# Fitting a nanobody to an RNA phosphodiesterase

The surface this nanobody covers, on the RNA 2',3'-cyclic phosphodiesterase of Aquifex aeolicus, takes in one face of a helix and the neighbouring strands, including the strand nearest the C-terminus. Glutamates lie among aliphatic and aromatic side chains there. All structures and binding effects described here are computed predictions, not experimental measurements.

Target sequence: MKVVRAFVGFFTSKSINEVAERIKKEVDLKIMGKWVEPQNVHMTLQFLGDITEAQAIEVIKNLQEISKKNIPFRIKYKGLGVFPDVKRPRVLWIGVSEGANKLTNLAKEVARLNAKKGIIPKNSKNFVPHVTICRIKSYDRKTLNELLRKYRTVEFGEDEVNKIALISSTLTSVGPIYTVVEEFYLGG

Starting nanobody sequence: QLQLVESGGGLVQAGGSLRLSCTASGSVGSMGWFRQGPGKEREFVAYISANAFVTYYADSVKGRFTISRDNAKNTLYLQMNSLKSEDTAVYYCAAKGFGGSGYDVWGKGTRVTVSS

This is the structural model for those sequences.
């Protein structure tokens, strides 16, 4: 029985992908870790972990249904933040202002339909709209605090959320490779 | 404009095998095969996801037909084994759909005739 590591989500526009590279350059090794490559920058609506082909078919059916019930919407990217908190920063991310509620509702619907098919990822957390740009290994506290303060209210750009996809990931020696398994345009 | 071109059709005896190909002029997502027999409506045959992880077949061809793809060549395949006279049809390649519906792009078809 073959499996793939997968999530439901979408890739971000080029304008946001360039923000990640700009921040990496600005901090100049004072924040170190696994910085997300431009082609890998994405929004996750639901992590699925390892799924079988049979499970993937059910997720794809659910995404097709969801896509017909939803229309495209705008989101605005604003601010930098960390998970789990500023005392123990492990993930640096770009936040969402406009459209955050619509993203949350979309993520809840994805999870609800997948749960009806018995697809309930272990250790799932409450959804918080974000775009990960670095998985932090070490950092200079002054640099991080100044970065978060500087960008707290900065608007980085926007996207139109017009499709959702099932995306598989394969970890290689040089990092993850993401591949679209199937995608659907909203309103269609 | 994305174009799909089927090839590999022809005349084959019942019980025989045939391999169809479909070459896309550019990058495509998911793909499928459809067929239309004499006097019949077009029907779904097989589906393959963009990364080939998921395949899905019509009941009438399960176990006999195998869909595959070579993304480096932008080419879709249909290996047809244990052919029956009822498999006689024009076979169409389609892209950017799922299962039996929602396909945006279609080829012109290749004819398969299965003789007894």
């Amino acid at each position: 029985m073959k499996v793939v590591r997968a999530f439901v989500g979408f890739f971000t526009s080029k304008s946001i992908n360039e923000v990640a590279e700009r921040i990496k350059k600005e901090v100049d090794l004072k924040i170190m870790g696994k910085w997300v490559e431009p082609q890998n920058v994405h929004m996750t609506l639901q992590f699925l972990g390892d799924i079988t082909e049979a499970q993937a078919i059910e997720v794809i059916k659910n995404l097709q249904e969801i896509s017909k019930k939803n229309i495209p919407f705008r989101i605005k990217y604003k601010g930098l933040g960390v998970f789990p908190d500023v005392k123990r920063p492990r993930v640096l991310w770009i936040g969402v202002s406009e459209g955050a509620n619509k993203l949350t509702n979309l993520a809840k619907e994805v999870a609800r339909l997948n749960a009806k098919k018995g697809i309930i990822p272990k250790n799932s957390k409450n959804f918080v709209p974000h775009v990960t740009i670095c998985r932090i290994k070490s950092y200079d506290r002054k640099t991080l605090n100044e970065l978060l303060r500087k960008y707290r209210t900065v608007e980085f750009g926007e996207d139109e959320v017009n499709k959702i996809a099932l995306i598989s990931s394969t970890l290689t020696s040089v990092g993850p490779i993401y591949t679209v398994v199937e995608e659907f345009y909203l309103g269609g | 404009q994305l174009q799909l071109v089927e090839s590999g059709g022809g005349l084959v005896q019942a019980g025989g095998s045939l391999r169809l190909s479909c070459t896309a002029s550019g990058s495509v997502g998911s793909m499928g095969w459809f067929r239309q027999g004499p006097g019949k409506e077009r029907e779904f045959v097989a589906y393959i996801s963009a990364n080939a992880f998921v395949t899905y077949y019509a009941d009438s061809v399960k176990g006999r037909f195998t869909i595959s793809r070579d993304n480096a060549k932008n080419t879709l395949y249909l290996q047809m084994n244990s052919l029956k006279s009822e498999d006689t049809a024009v076979y169409y390649c389609a892209a950017k759909g799922f299962g039996g519906s929602g396909y945006d792009v279609w080829g012109k078809g290749t004819r398969v005739t299965v003789s007894s």

Numbering runs sequentially along each chain rather than by an antibody scheme, and residues belong to the binder unless marked as the target's. At the start, S30, Y47, S49 and A50 meet the terminal strand, while V54 and T55 meet the helix. Each trial mutates the working design, meaning the best design so far.

## Trial 1

How should the S30R, N51F variant rank against the starting design in binding? Far below it, by prediction.

S30 hydrogen-bonds to target E182, while N51 bonds to target S168 and rests against target V181. With both replaced, the binder cannot be placed reliably. Lost bonds and added bulk are plausible causes, but neither mutation can be blamed alone.

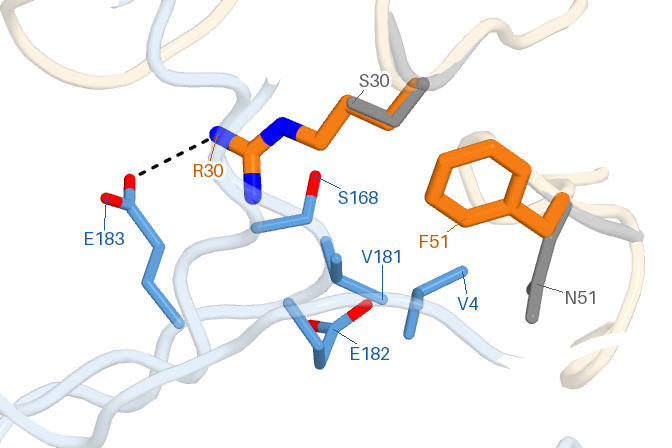
S30R and N51F near target S168, V181 and E182, with the old binder overlaid on the new pose, old side chains gray, new ones orange and target residues blue. Dashes in these pictures mark polar contacts in a single prediction; only those that persist from model to model count as bonds in the text.

## Trial 2

Would the Y47K variant bind more weakly than the working design, or more strongly? Probably neither, as the predictions are roughly equal.

Tyrosine hydrogen-bonds to target E182, whereas lysine finds no lasting partner, and A50 loses its backbone bond to target V181. New contacts may compensate, including a salt bridge from K96 to target E182. The working design keeps Y47.

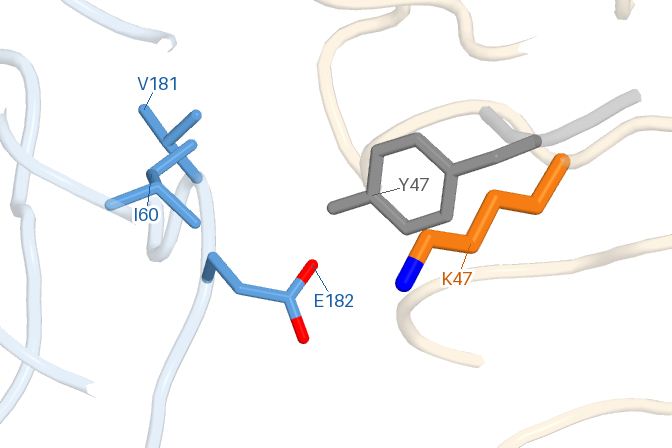
Y47K with target I60, V181 and E182.

## Trial 3

What is the predicted effect of F53K on binding? Neutral.

F53 lies against target K2, V3, V4, T52, E53 and A56. Lysine holds none of these contacts, and the binder adopts another pose. The ring's packing therefore seems dispensable, though the shift complicates the comparison. F53 stays.

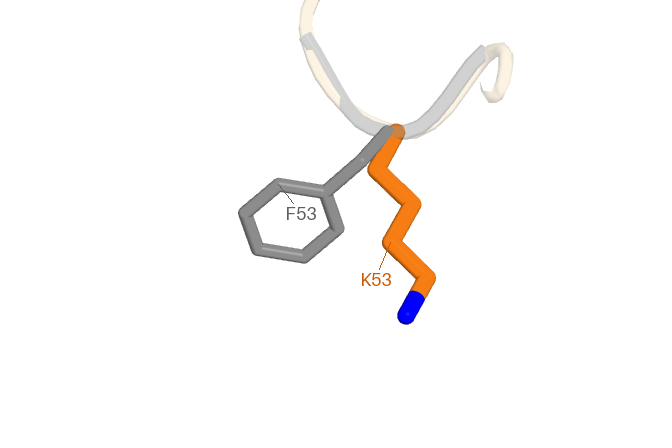
F53K, with the old binder overlaid on the new pose.

## Trial 4

Does N51V strengthen, weaken or preserve binding? It weakens it greatly, by the computed estimate.

Valine is branched and lacks the amide that bonds to target S168, and no dependable pose emerges. This mutation stands alone, which suggests that asparagine's polarity or shape matters beside the strands.

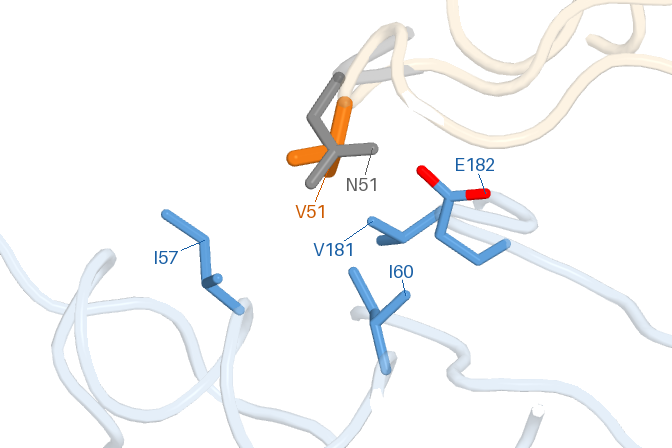
N51V near target I57, I60, V181 and E182, with the old binder overlaid on the new pose.

## Trial 5

How does S101N alter recognition of the target? Predicted recognition improves greatly.

In the third binding loop, serine only grazes target Q64. Asparagine lies against target F184 and Y185 and hydrogen-bonds to the latter's backbone, so its longer polar side chain plausibly ties the loop to the strand. Elsewhere, K96 gains a salt bridge to target E182, T55 another bond to target E53, and V54 contact with target I60, while F98 leaves target I60 and K61. S101N joins the working design.

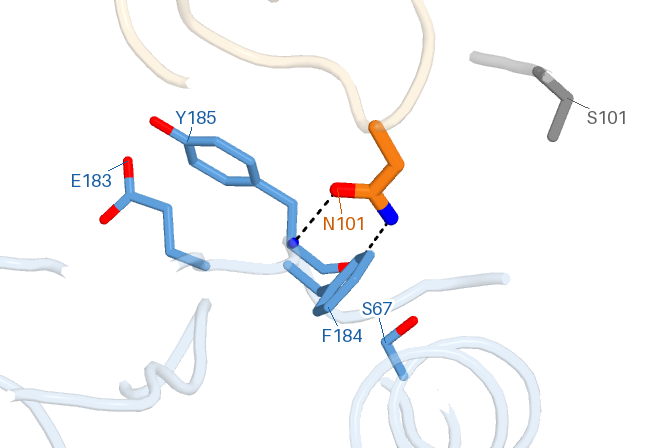
S101N near target E183, F184 and Y185, with the old binder overlaid on the new pose.

## Trial 6

Where should G102Y rank against the working design? Level with it in predicted binding.

Glycine has no regular partner, while tyrosine bonds to the backbone of target G188. Y47 gains packing on the helix, but N51 loses a backbone bond to target V180. These changes may cancel, and the mutation is not kept.

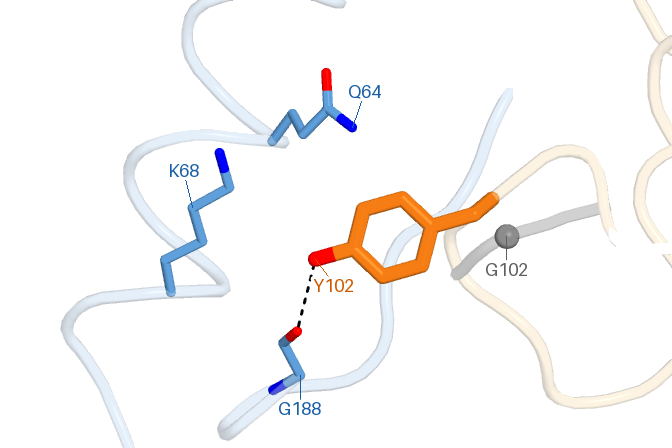
G102Y with target Q64, K68 and G188.

## Trial 7

Would S49I make binding weaker or stronger? Much weaker, according to the prediction.

The small serine sits against target V181, next to the backbone bond made by A50. With isoleucine, the complex has no trustworthy arrangement. A likely reading is that the chains come too close here to admit a bulky, branched side chain.

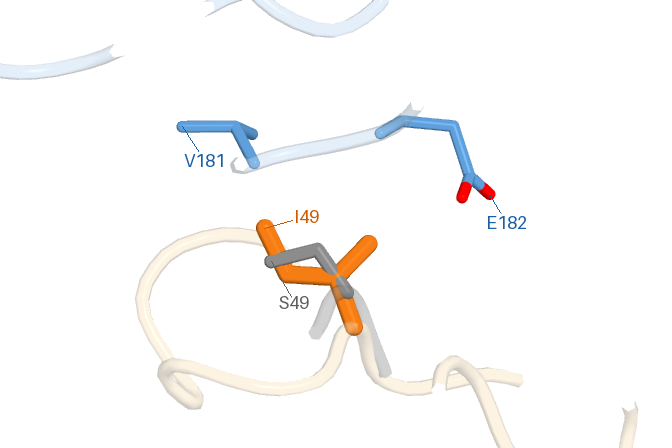
S49I with target V181 and E182.

## Trial 8

What is the expected effect of Y47F on binding? Negative, and strongly so.

Removing the hydroxyl removes the hydrogen bond to target E182, which the ring now merely brushes. V54 also loses target I60, and T55 loses a bond to target E53. The hydroxyl appears valuable in this design, although lysine is tolerated in trial 2, where a newly formed salt bridge may cover the loss.

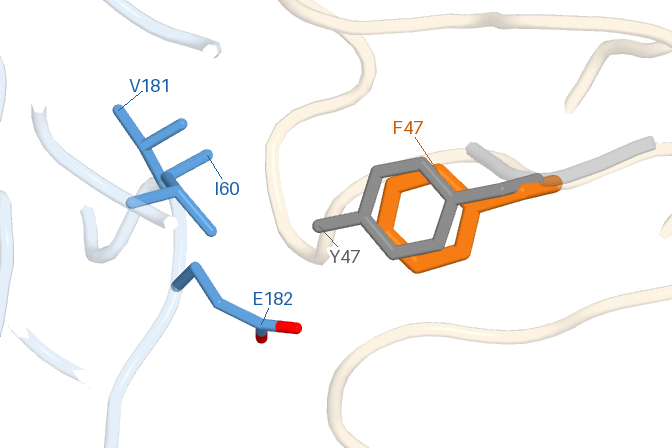
Y47F with target I60, V181 and E182.

## Trial 9

Do A50F and N101F together strengthen, weaken or preserve binding? They weaken it severely, as modelled.

Beforehand, A50 pairs backbones with target V181 and N101 bonds to the backbone of target Y185. Afterwards, the binder's position is uncertain. Phenylalanine cannot replace the amide's hydrogen bond, and either ring might crowd the strand, but their effects cannot be separated.

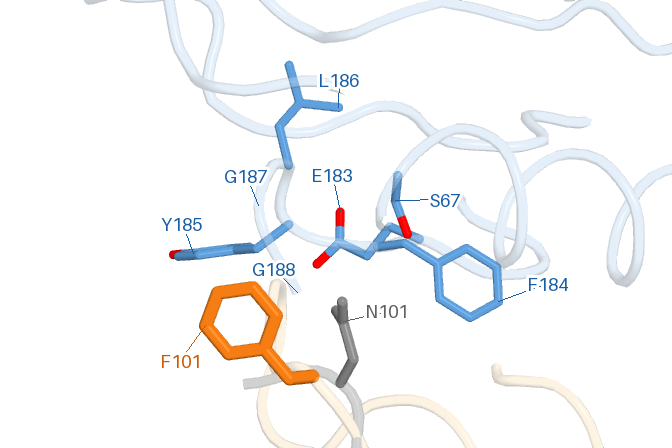
N101F with target S67 and the target stretch from E183 to G188.

## Trial 10

How does K96R alter recognition? Modelled recognition worsens sharply.

Lysine forms a salt bridge with target E182 and bonds to the backbone of target E183. Arginine keeps the charge but sustains neither contact, and N51 loses its hold on target V180. The broader guanidinium group may fit less readily than lysine's compact tip.

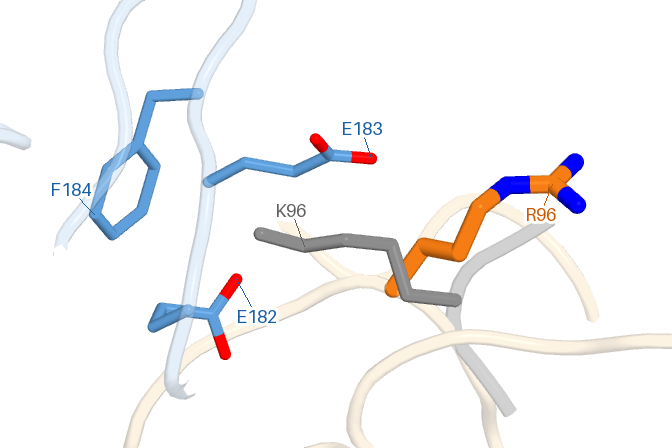
K96R with target E182, E183 and F184.

## Trial 11

How should G97R rank against the working design? Above it in predicted binding.

Neither glycine nor arginine touches the target consistently, so direct contacts do not explain the gain. The effect may be indirect: Y47 gains target I57, V54 gains target A56, and F53 trades target K2, V3 and V4 for target S168. G97R is carried forward.

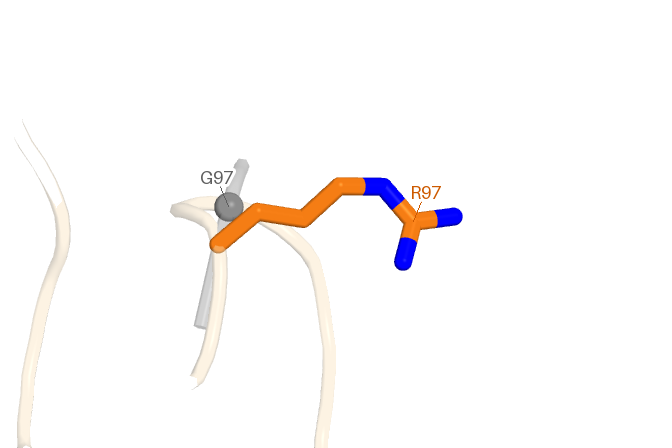
G97R, with no target residue close enough to draw.

## Trial 12

Would the G100S, G102D variant bind more weakly or more strongly? Slightly more strongly, the prediction suggests.

Position 100 skims target Y185 both before and after, while position 102 goes from no regular contact to a faint one with target Q64. Replacing two glycines may stiffen the loop, but the contacts explain little, and neither mutation earns separate credit. Both enter the working design.

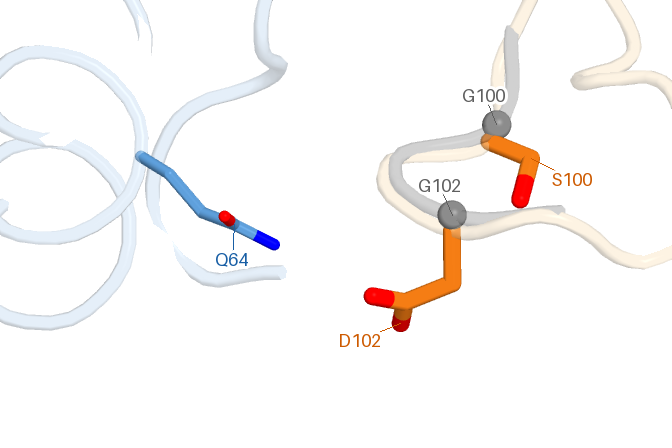
G100S and G102D with target Q64.

## Trial 13

What is the predicted effect of K96R on binding in this updated loop? Negative.

This time arginine keeps the salt bridge to target E182 and leans on target F184. However, it lacks lysine's bond to the backbone of target E183, and N51 loses packing against target T179. Charge alone seems insufficient, and K96 stays.

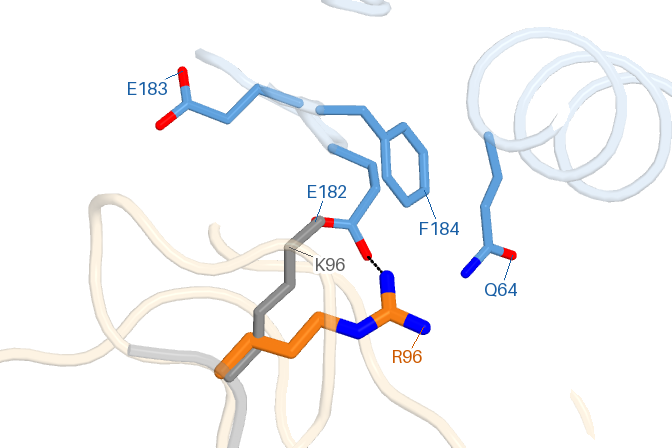
K96R with target Q64, E182, E183 and F184.

## Trial 14

Does pairing A50R with K96R strengthen, weaken or preserve binding? It preserves it, by the computed estimate.

R50 retains alanine's backbone bond to target V181, adding contact with target V180 and a salt bridge to target E183. R96 now makes both of lysine's polar contacts and touches target F184, though N51 loses its backbone bond to target V180. Comparison with trial 13 suggests that A50R offsets the cost of K96R. With no net gain, neither is kept.

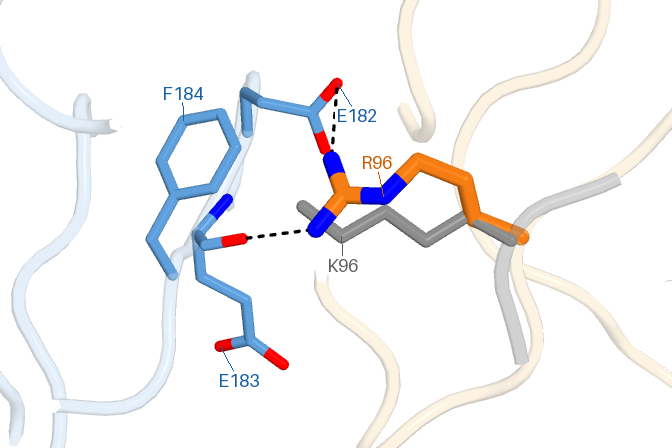
K96R with target E182, E183 and F184.

## Trial 15

How does Y47S change the way the binder recognises the target? Recognition is predicted to worsen.

Tyrosine now spans helix and strand, resting on target I57 and I60 while bonding to target E182. Serine keeps none of these contacts. It also has a hydroxyl, but presumably lacks the reach to use it here.

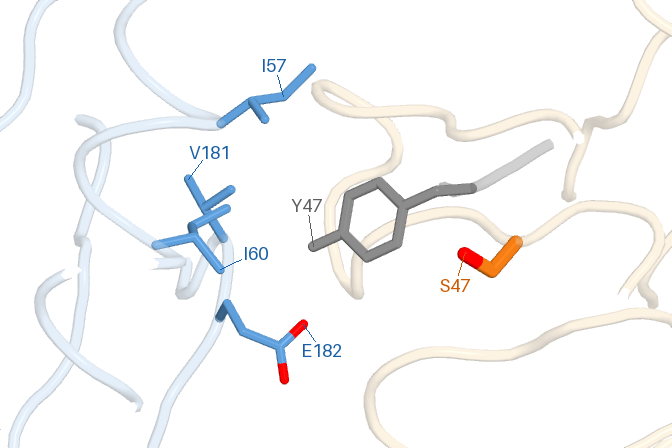
Y47S with target I57, I60, V181 and E182.

## Trial 16

Where does T55Y rank against the working design? Below it in expected binding.

Threonine holds target E53 through two hydrogen bonds, one involving backbone. Tyrosine makes only glancing contact with target K2 and E53. Its ring probably carries the hydroxyl too far out for this close pairing.

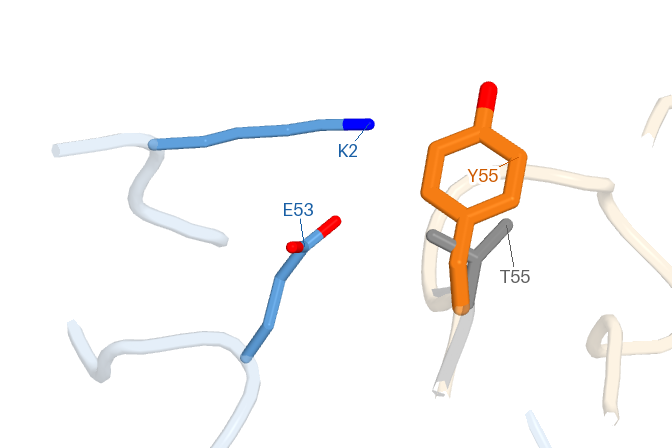
T55Y with target K2 and E53.

## Trial 17

Would F98V make binding weaker or stronger? Probably neither, since the modelled result is about equal.

In the working design, F98 only brushes target E183, and valine similarly grazes target Y185. The ring seems to have little packing left to lose. The mutation is not adopted.

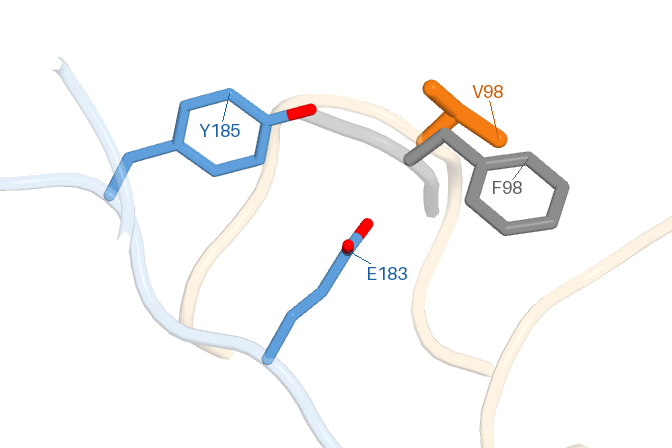
F98V with target E183 and Y185.

## Trial 18

What is the predicted effect of N51L on binding? Strongly negative.

Asparagine hydrogen-bonds to target S168 and T179, pairs backbones with target V180, and nestles along target T179 to V181. Leucine, similar in size but nonpolar, retains only a trace of contact with target T179. S49 and A50 also lose target V181. Together with N51V, this suggests that the amide secures the whole segment.

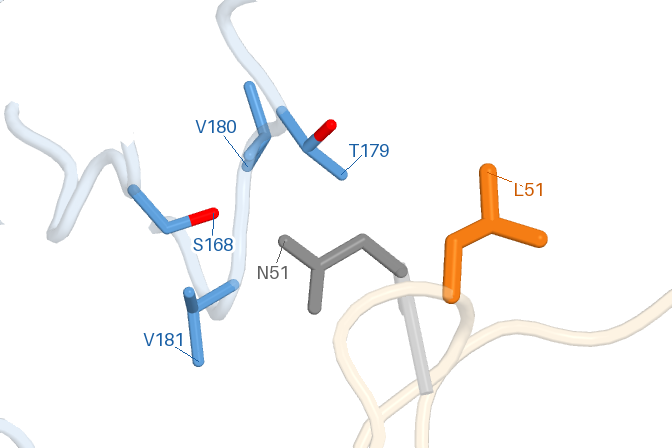
N51L with target S168, T179, V180 and V181.

## The resulting design and what this target wants

The best design carries G97R, G100S, S101N and G102D, and its predicted binding is far better than the starting design's, with a confidently modelled interface.

Final sequence: QLQLVESGGGLVQAGGSLRLSCTASGSVGSMGWFRQGPGKEREFVAYISANAFVTYYADSVKGRFTISRDNAKNTLYLQMNSLKSEDTAVYYCAAKRFGSNDYDVWGKGTRVTVSS

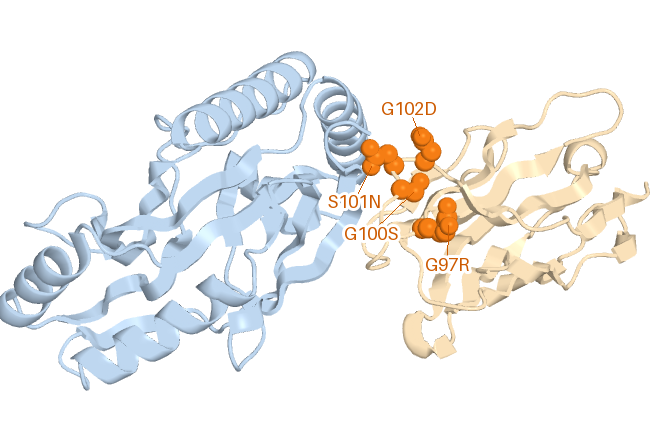
The whole final complex, with the target pale blue, the binder pale orange and side chains that differ from the start as orange spheres.

The predictions favor a binder that follows the target's terminal strand with well-placed polar groups. They favor asparagine at 51 for target S168 and T179, asparagine at 101 for the backbone of target Y185, and lysine at 96 for target E182 and the adjacent backbone. Close to target V181, they favor a small residue at 49 and an intact backbone bond at 50. Toward the helix, they favor tyrosine at 47, linking target I57 and I60 with target E182, and a short polar side chain at 55 for target E53.

Arginine at 97 helps, as does the S100 and D102 pair to a slight degree, without a clear explanation in direct contacts. The rings at 53 and 98 appear replaceable in the designs where they are tested. The predictions argue against hydrophobic replacements at 51, bulk at 49 or 55, phenylalanine or serine at 47, and arginine at 96 without a compensating mutation.